# Antibody Fv variants against a DUF192 domain-containing protein

Target sequence: MRHLSIDVPDTEAGRLELMIATSSIERMRGLLGRAALGPRQGMLLPKCGMIHTFGMAYPIDVVYLDRRNRVLKVSPALAPRRMDGHWRARSVLELAAGVAQACGIRPGCALALPGGGGR

Starting Fv, with heavy (HC) and light (LC) chains each numbered sequentially: VH: QVQLVQSGAEVKKPGSSVKVSCKASGGFSNNYVVSWVRQAPGQGLEYLGEVALIFDVTNYNKKFKGRVTITADKSTSTAYMELSSLRSEDTAVYYCARALVSIPGGSDKDYYWGQGTMVTVSS VL: DVVMTQSPLSLPVTLGQPASISCRSSQSLLGGNGNTYLNWFQQRPGQSPRRLIYKASTRDSGVPDRFSGSGSGTDFTLKISRVEAEDVGVYYCMQDNSNTLTFGQGTKLEIK

Predicted starting complex, target first:
Amino acid sequence: MRHLSIDVPDTEAGRLELMIATSSIERMRGLLGRAALGPRQGMLLPKCGMIHTFGMAYPIDVVYLDRRNRVLKVSPALAPRRMDGHWRARSVLELAAGVAQACGIRPGCALALPGGGGR
Amino acid sequence: QVQLVQSGAEVKKPGSSVKVSCKASGGFSNNYVVSWVRQAPGQGLEYLGEVALIFDVTNYNKKFKGRVTITADKSTSTAYMELSSLRSEDTAVYYCARALVSIPGGSDKDYYWGQGTMVTVSS
Amino acid sequence: DVVMTQSPLSLPVTLGQPASISCRSSQSLLGGNGNTYLNWFQQRPGQSPRRLIYKASTRDSGVPDRFSGSGSGTDFTLKISRVEAEDVGVYYCMQDNSNTLTFGQGTKLEIK
């Protein structure tokens, strides 16, 4: 599992520390079996357009990104026992519930991820 | 129109196990969750657990953890619930229910119940 | 677990009159996407439950217009504008905003 630190659109919110799912198994499992994310932590799922929350005990924020790392959709506080996605998404960012708003992450924002545009 | 047909009534002794089946006439596509709910005589509804077919993921009510096993066979469109270490308080009608998981472009409209299976636990 | 509390538990109603059933949850049922994960079920005598309302206010397929759901957060109401004889049964609220589904105690609707 690789790690990355990124800037967020709200410059006062500081940085996010991302775990990057690098295998098909890591992408399928996502956050299952892991401790809940902290307020500065996230998981990036490359090559992913859909996720589910079955087997989870807590809600999460889900951010859908296009190939330029622009935010297509934010599903805030997605409850357990749900499936969600975006047909144009090339990657998915999972955050603790409330963190997307706290970081200024909204549709139309560009995230500072490798291989994509800045804000 | 979907029909969920459950196995017949059972009479069991304390300490034994029961396995109830639930067959869907409209099939079990990956988009479905099959849940199990029971109702003791004159009482309300109580969730036991579920299986989400698309991910083969189960979830159990902690009250029953260790005693409930839920499985599904997509090829026969049949789900199963097994309750072990039966007690007299497990006497109830056991229902299966099939719900559609919301997916992008999907529907939330499918929520159907089986006819129920009476399980009586008596010494 | 999310505790669901219904009132009243017994509801005698005259045919043609309105009926109202209250449901309160111990936690907010509002999902982040604006959906409220509160359901209403009807169980007629001797029958399996049938879903009437999902997402707090959306009528399920084939449910008559006289049934309506409302509420948000933790407080919810099922209303029947004109009770008919076929409406006799037990009504349950249920939340699916957590990993364990929980039901209210049920409200027995009877014709007096």

All structures and binding effects described here were predicted by computer, and none was measured experimentally.

## HC A52L and HC N59H

Predicted affinity rose when HC A52L and N59H were introduced together in CDR-H2. HC Ala52 had rested against target Phe54, and the longer leucine also reached target His52 and Met83. HC His59 grazed target Gly55, where asparagine had made no lasting contact. Elsewhere, HC Glu50 met target Phe54, LC Tyr37 met target Ala79, and LC Asn99 gained a hydrogen bond to the backbone of target Met56. Fuller nonpolar packing may explain the gain, but neither change was tested alone. This mutant became the reference.

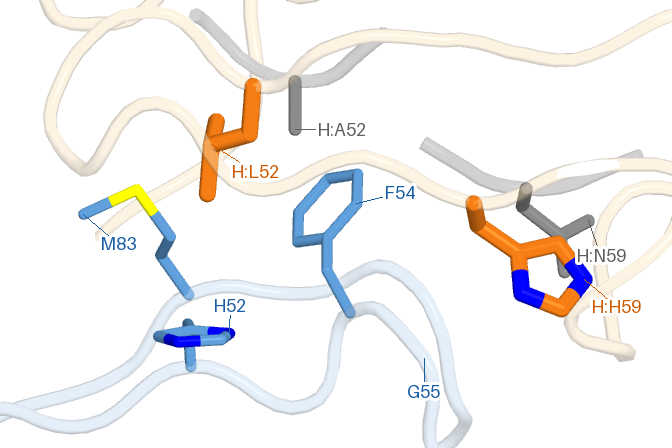
HC A52L and N59H beside target His52, Phe54, Gly55 and Met83, with old side chains gray, new ones orange and target residues blue. Dashes in these pictures mark polar contacts in a single prediction; only those that persist from model to model count as bonds in the text.

## HC V33Q

The CDR-H1 mutant HC V33Q ranked far lower than the reference and was dropped. Valine had packed against target Phe54, whereas the glutamine mutant could not be placed reliably on the target. A longer, polar side chain probably suited that aromatic surface poorly.

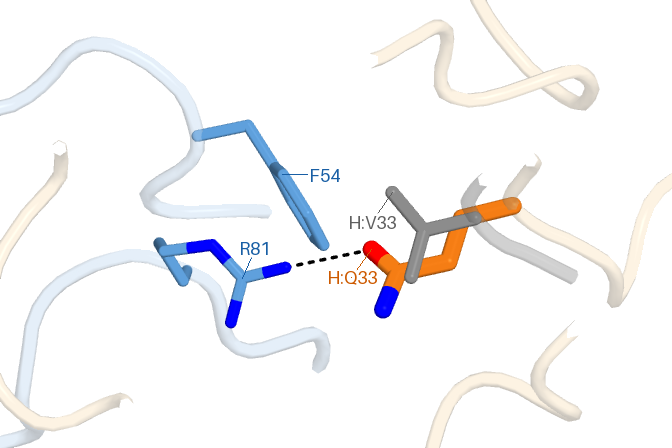
HC V33Q with target Phe54 and Arg81.

## HC E50W

With HC E50W in CDR-H2, predicted affinity fell steeply, and the reference stood. Tryptophan still lay against target Phe54 and Arg81 but could not replace glutamate's salt bridge to that arginine. Neighboring contacts with target His52, Met56 and Met83 were lost, although LC Tyr37 gained a hydrogen bond to target Arg82. Both the missing charge and the added bulk probably mattered.

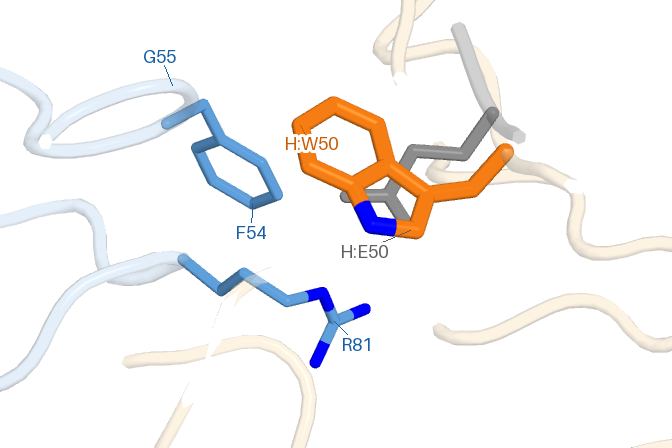
HC E50W with target Phe54, Gly55 and Arg81.

## HC S35E and LC L101D

Combining HC S35E in CDR-H1 with LC L101D in CDR-L3 gave a mutant far inferior by the score, and neither was kept. The serine had only skimmed target Arg81, while the leucine had packed against it. Both new carboxylates formed salt bridges with that arginine, and the LC Ser98 backbone hydrogen-bonded to it. However, LC Asp96 lost its own bridge to it, and LC Asn99 let go of target Met56. Crowding acids around an already paired arginine may have cost more than it returned, though the individual effects were not separated.

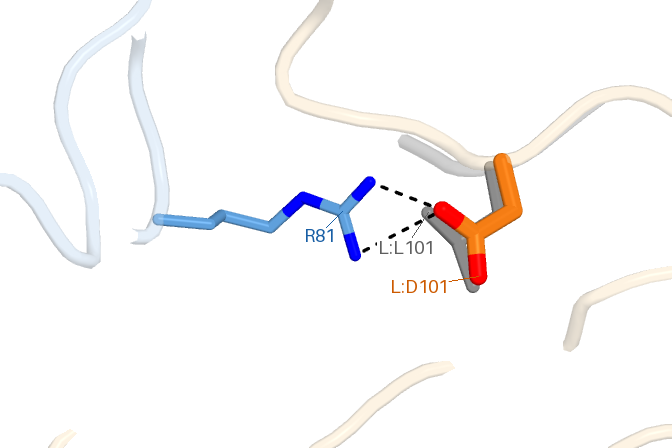
LC L101D with target Arg81.

## HC P104N

HC P104N, in CDR-H3, ranked higher and became the reference. Proline had leaned on target Asp84 and Gly85. Asparagine stayed against Asp84 and hydrogen-bonded to target Lys73 and the Gly85 backbone, while its main chain paired with that of target Met83. Unlike proline, asparagine has a backbone NH and a polar side chain, which plausibly suited this target strand.

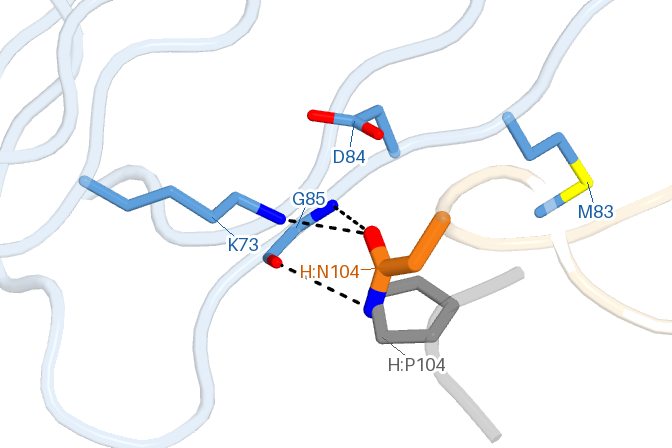
HC P104N with target Lys73, Met83, Asp84 and Gly85.

## LC Y37R

Predicted affinity fell sharply with LC Y37R in CDR-L1, so tyrosine stayed. Its ring had covered target Ala79 and Arg82. Arginine retained only the latter contact and brought like charges close together, making repulsion a likely cause.

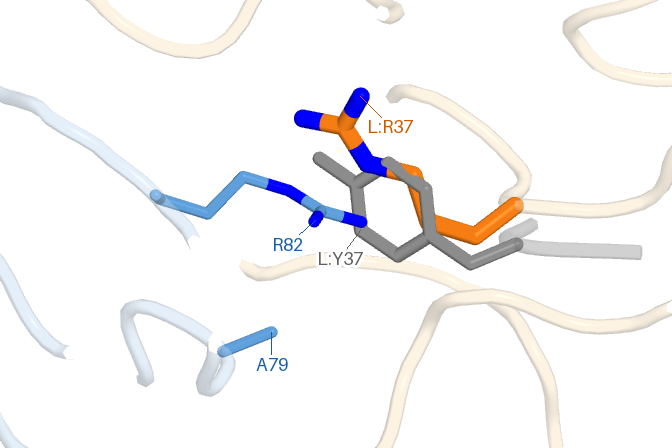
LC Y37R with target Ala79 and Arg82.

## LC S98E

The CDR-L3 change LC S98E ranked lower and was set aside. Glutamate, like serine, merely brushed target Pro80 and Arg81, and it formed no salt bridge. The adjacent LC Asn99 stopped packing against target Met56, suggesting that the added charge or length disturbed the loop.

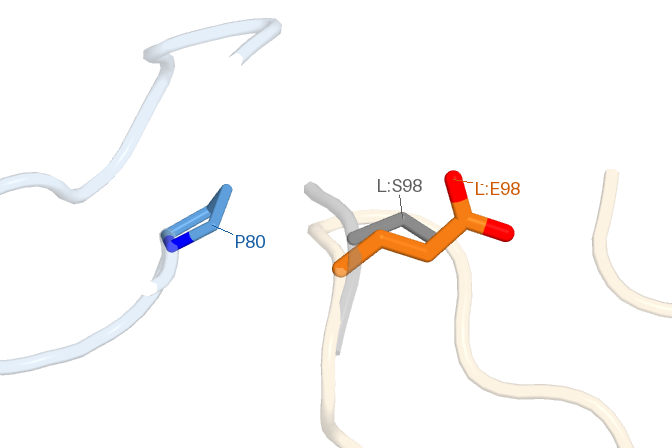
LC S98E with target Pro80.

## LC S98T

LC S98T left predicted affinity essentially level and was not adopted. Threonine made the same glancing contacts with target Pro80 and Arg81 as serine. Either small, neutral hydroxyl side chain seemed acceptable here.

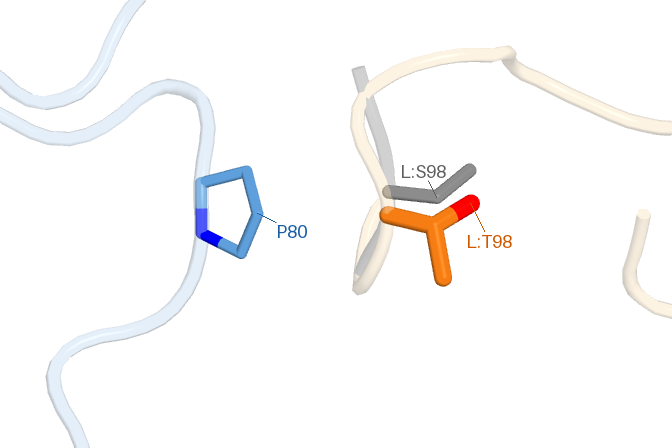
LC S98T with target Pro80.

## LC G32W

LC G32W in CDR-L1 proved far inferior by the score and was rejected. Glycine had formed a main-chain hydrogen bond with the backbone of target Ala77. Tryptophan spread across target Ser75, Ala77, Leu78, Ala79 and Asp84, but that bond disappeared, as did the contact between LC Tyr37 and target Ala79. Glycine probably allowed a close backbone approach that broader packing could not replace.

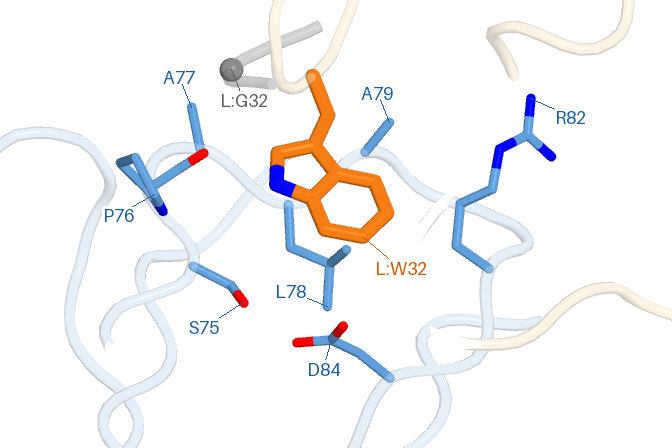
LC G32W with target Ser75, Pro76, Ala77, Leu78, Ala79, Arg82 and Asp84.

## HC E50N

HC E50N ranked below the reference, so glutamate remained. Asparagine replaced the salt bridge to target Arg81 with a hydrogen bond and no longer lay against target Phe54. LC Asp96 also lost its bridge to that arginine. Together with the larger drop for tryptophan, this suggested that the position needed a negative charge and had little room for bulk.

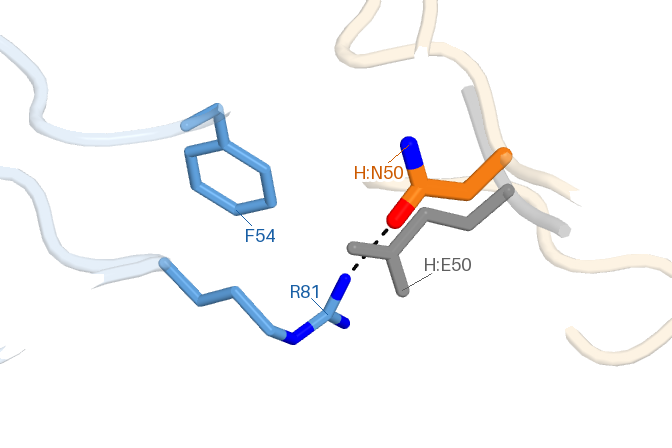
HC E50N with target Phe54 and Arg81.

## HC S102N

The ranking hardly moved with HC S102N in CDR-H3, and serine was retained. It had only lightly touched target Met83, whereas asparagine made a backbone-to-backbone hydrogen bond there and packed against target Arg82. The contacts did not explain why this brought no gain.

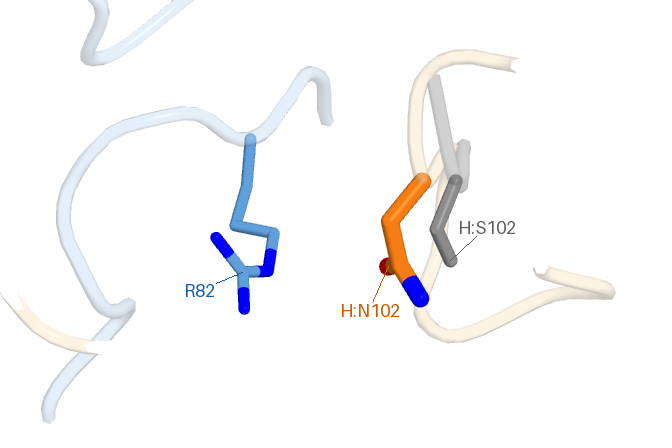
HC S102N with target Arg82.

## HC N104R

Predicted affinity fell with HC N104R, which was not carried forward. Asparagine's hydrogen bonds to target Lys73, Met83 and Gly85 and its packing against Asp84 gave way to a faint contact with target Trp87. HC Leu52 regained contact with target Met83, apparently too little to compensate.

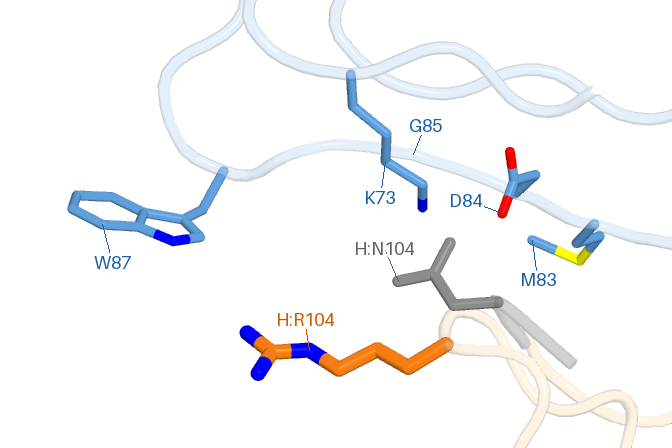
HC N104R with target Lys73, Met83, Asp84, Gly85 and Trp87.

## HC L52K and LC L101G

The double mutant HC L52K with LC L101G ranked far lower and was discarded. In the reference, HC Leu52 lay against target His52 and Phe54, and LC Leu101 against target Arg81. No dependable binding arrangement emerged for the mutant. Putting a charge in a nonpolar contact and removing support from the arginine could each have been costly, but their shares remained unknown.

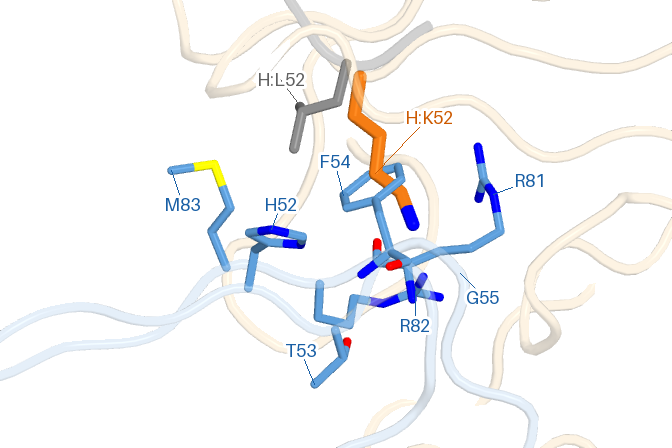
HC L52K, overlaid on the reference pose, with target His52, Thr53, Phe54, Gly55, Arg81, Arg82 and Met83.

## HC F55L

HC F55L in CDR-H2 was about equal to the reference by the score, and phenylalanine stayed. Both side chains packed against target His52, so this contact did not appear to require an aromatic ring.

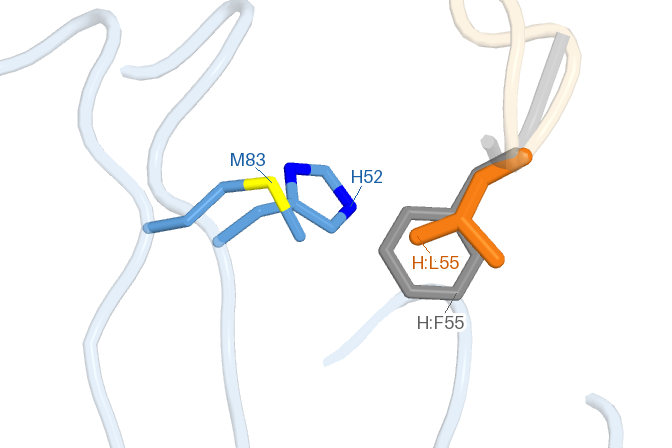
HC F55L with target His52 and Met83.

## HC N104I

HC N104I was inferior by the score and was dropped. Isoleucine held no persistent target contact, although HC Leu52 again reached target Met83. As with arginine, the likely cost was giving up asparagine's hydrogen bonds with little in return.

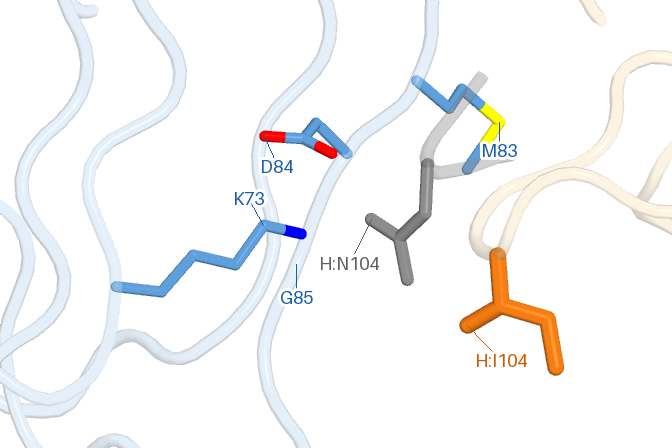
HC N104I with target Lys73, Met83, Asp84 and Gly85.

## HC N104Y

Predicted affinity was roughly unchanged by HC N104Y, and the reference kept asparagine. Tyrosine also gave up the hydrogen bonds, but it settled against target Gly85, while HC Leu52 touched target Met83. Packing by the ring may have offered compensation that arginine and isoleucine lacked.

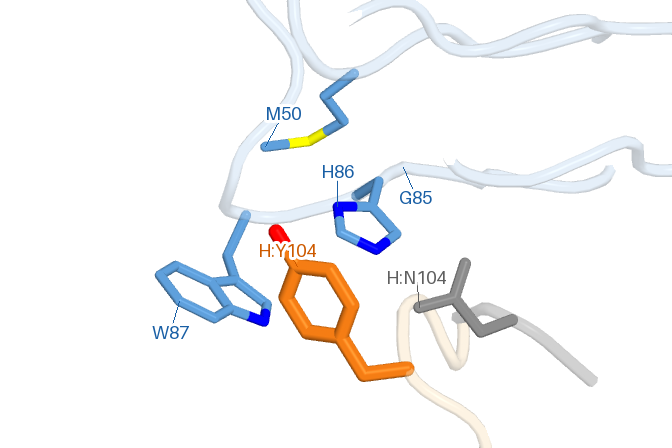
HC N104Y, with the reference binder overlaid on the mutant's pose, beside target Met50, Gly85, His86 and Trp87.

## HC G105D

HC G105D in CDR-H3 was superior by the score and became the reference. Glycine had made no stable contact, and aspartate only grazed target Arg82 and Met83. Attraction to the arginine or a less flexible loop might have helped, but no salt bridge appeared, and such slight contacts left the cause uncertain.

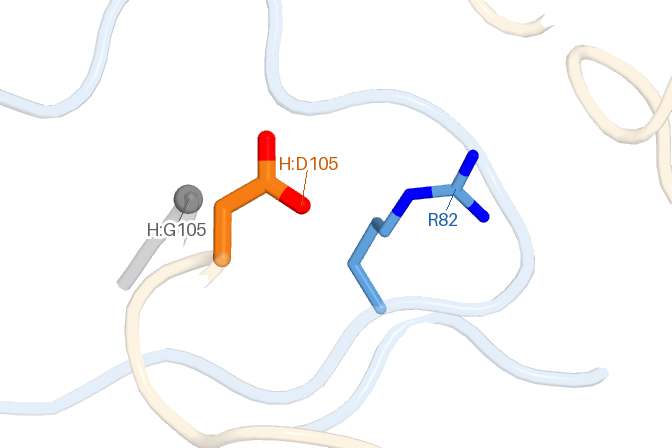
HC G105D with target Arg82.

## HC A52L, N59H, P104N and G105D together

The best design carried these four HC changes and an unaltered LC. It ranked far higher than the starting Fv, and its interface was predicted with confidence.

Final sequences: VH: QVQLVQSGAEVKKPGSSVKVSCKASGGFSNNYVVSWVRQAPGQGLEYLGEVLLIFDVTHYNKKFKGRVTITADKSTSTAYMELSSLRSEDTAVYYCARALVSINDGSDKDYYWGQGTMVTVSS VL: DVVMTQSPLSLPVTLGQPASISCRSSQSLLGGNGNTYLNWFQQRPGQSPRRLIYKASTRDSGVPDRFSGSGSGTDFTLKISRVEAEDVGVYYCMQDNSNTLTFGQGTKLEIK

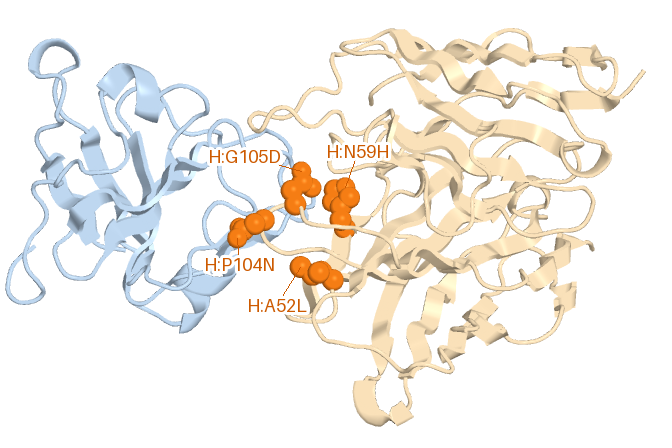
The whole final complex, with the target pale blue, the binder pale orange and side chains that differ from the start as orange spheres.

## What the predictions favored

The predictions favored nonpolar side chains over target His52, Phe54 and Met83, supplied by HC Val33, Leu52, Ile54, Phe55, Val57, Val101 and Ile103, with leucine also acceptable at HC position 55. Around target Arg81 and Arg82, they favored the acids HC Glu50 and LC Asp96, supported by packing from LC Leu101 and Tyr37, with HC Asp105 nearby.

The target's backbone offered further anchors, at Ala77 for LC Gly32, at Gly55 and Met56 for LC Asn99, and at Met83 and Gly85 for HC Asn104. Tyrosine matched asparagine at HC position 104, whereas proline, arginine and isoleucine ranked lower.

The predictions argued against polar or charged replacements facing target Phe54, neutralizing HC Glu50, a positive charge at LC position 37, bulk at LC position 32 and extra acids around target Arg81. Added contacts did not reliably raise predicted affinity, particularly when they displaced existing hydrogen bonds or salt bridges.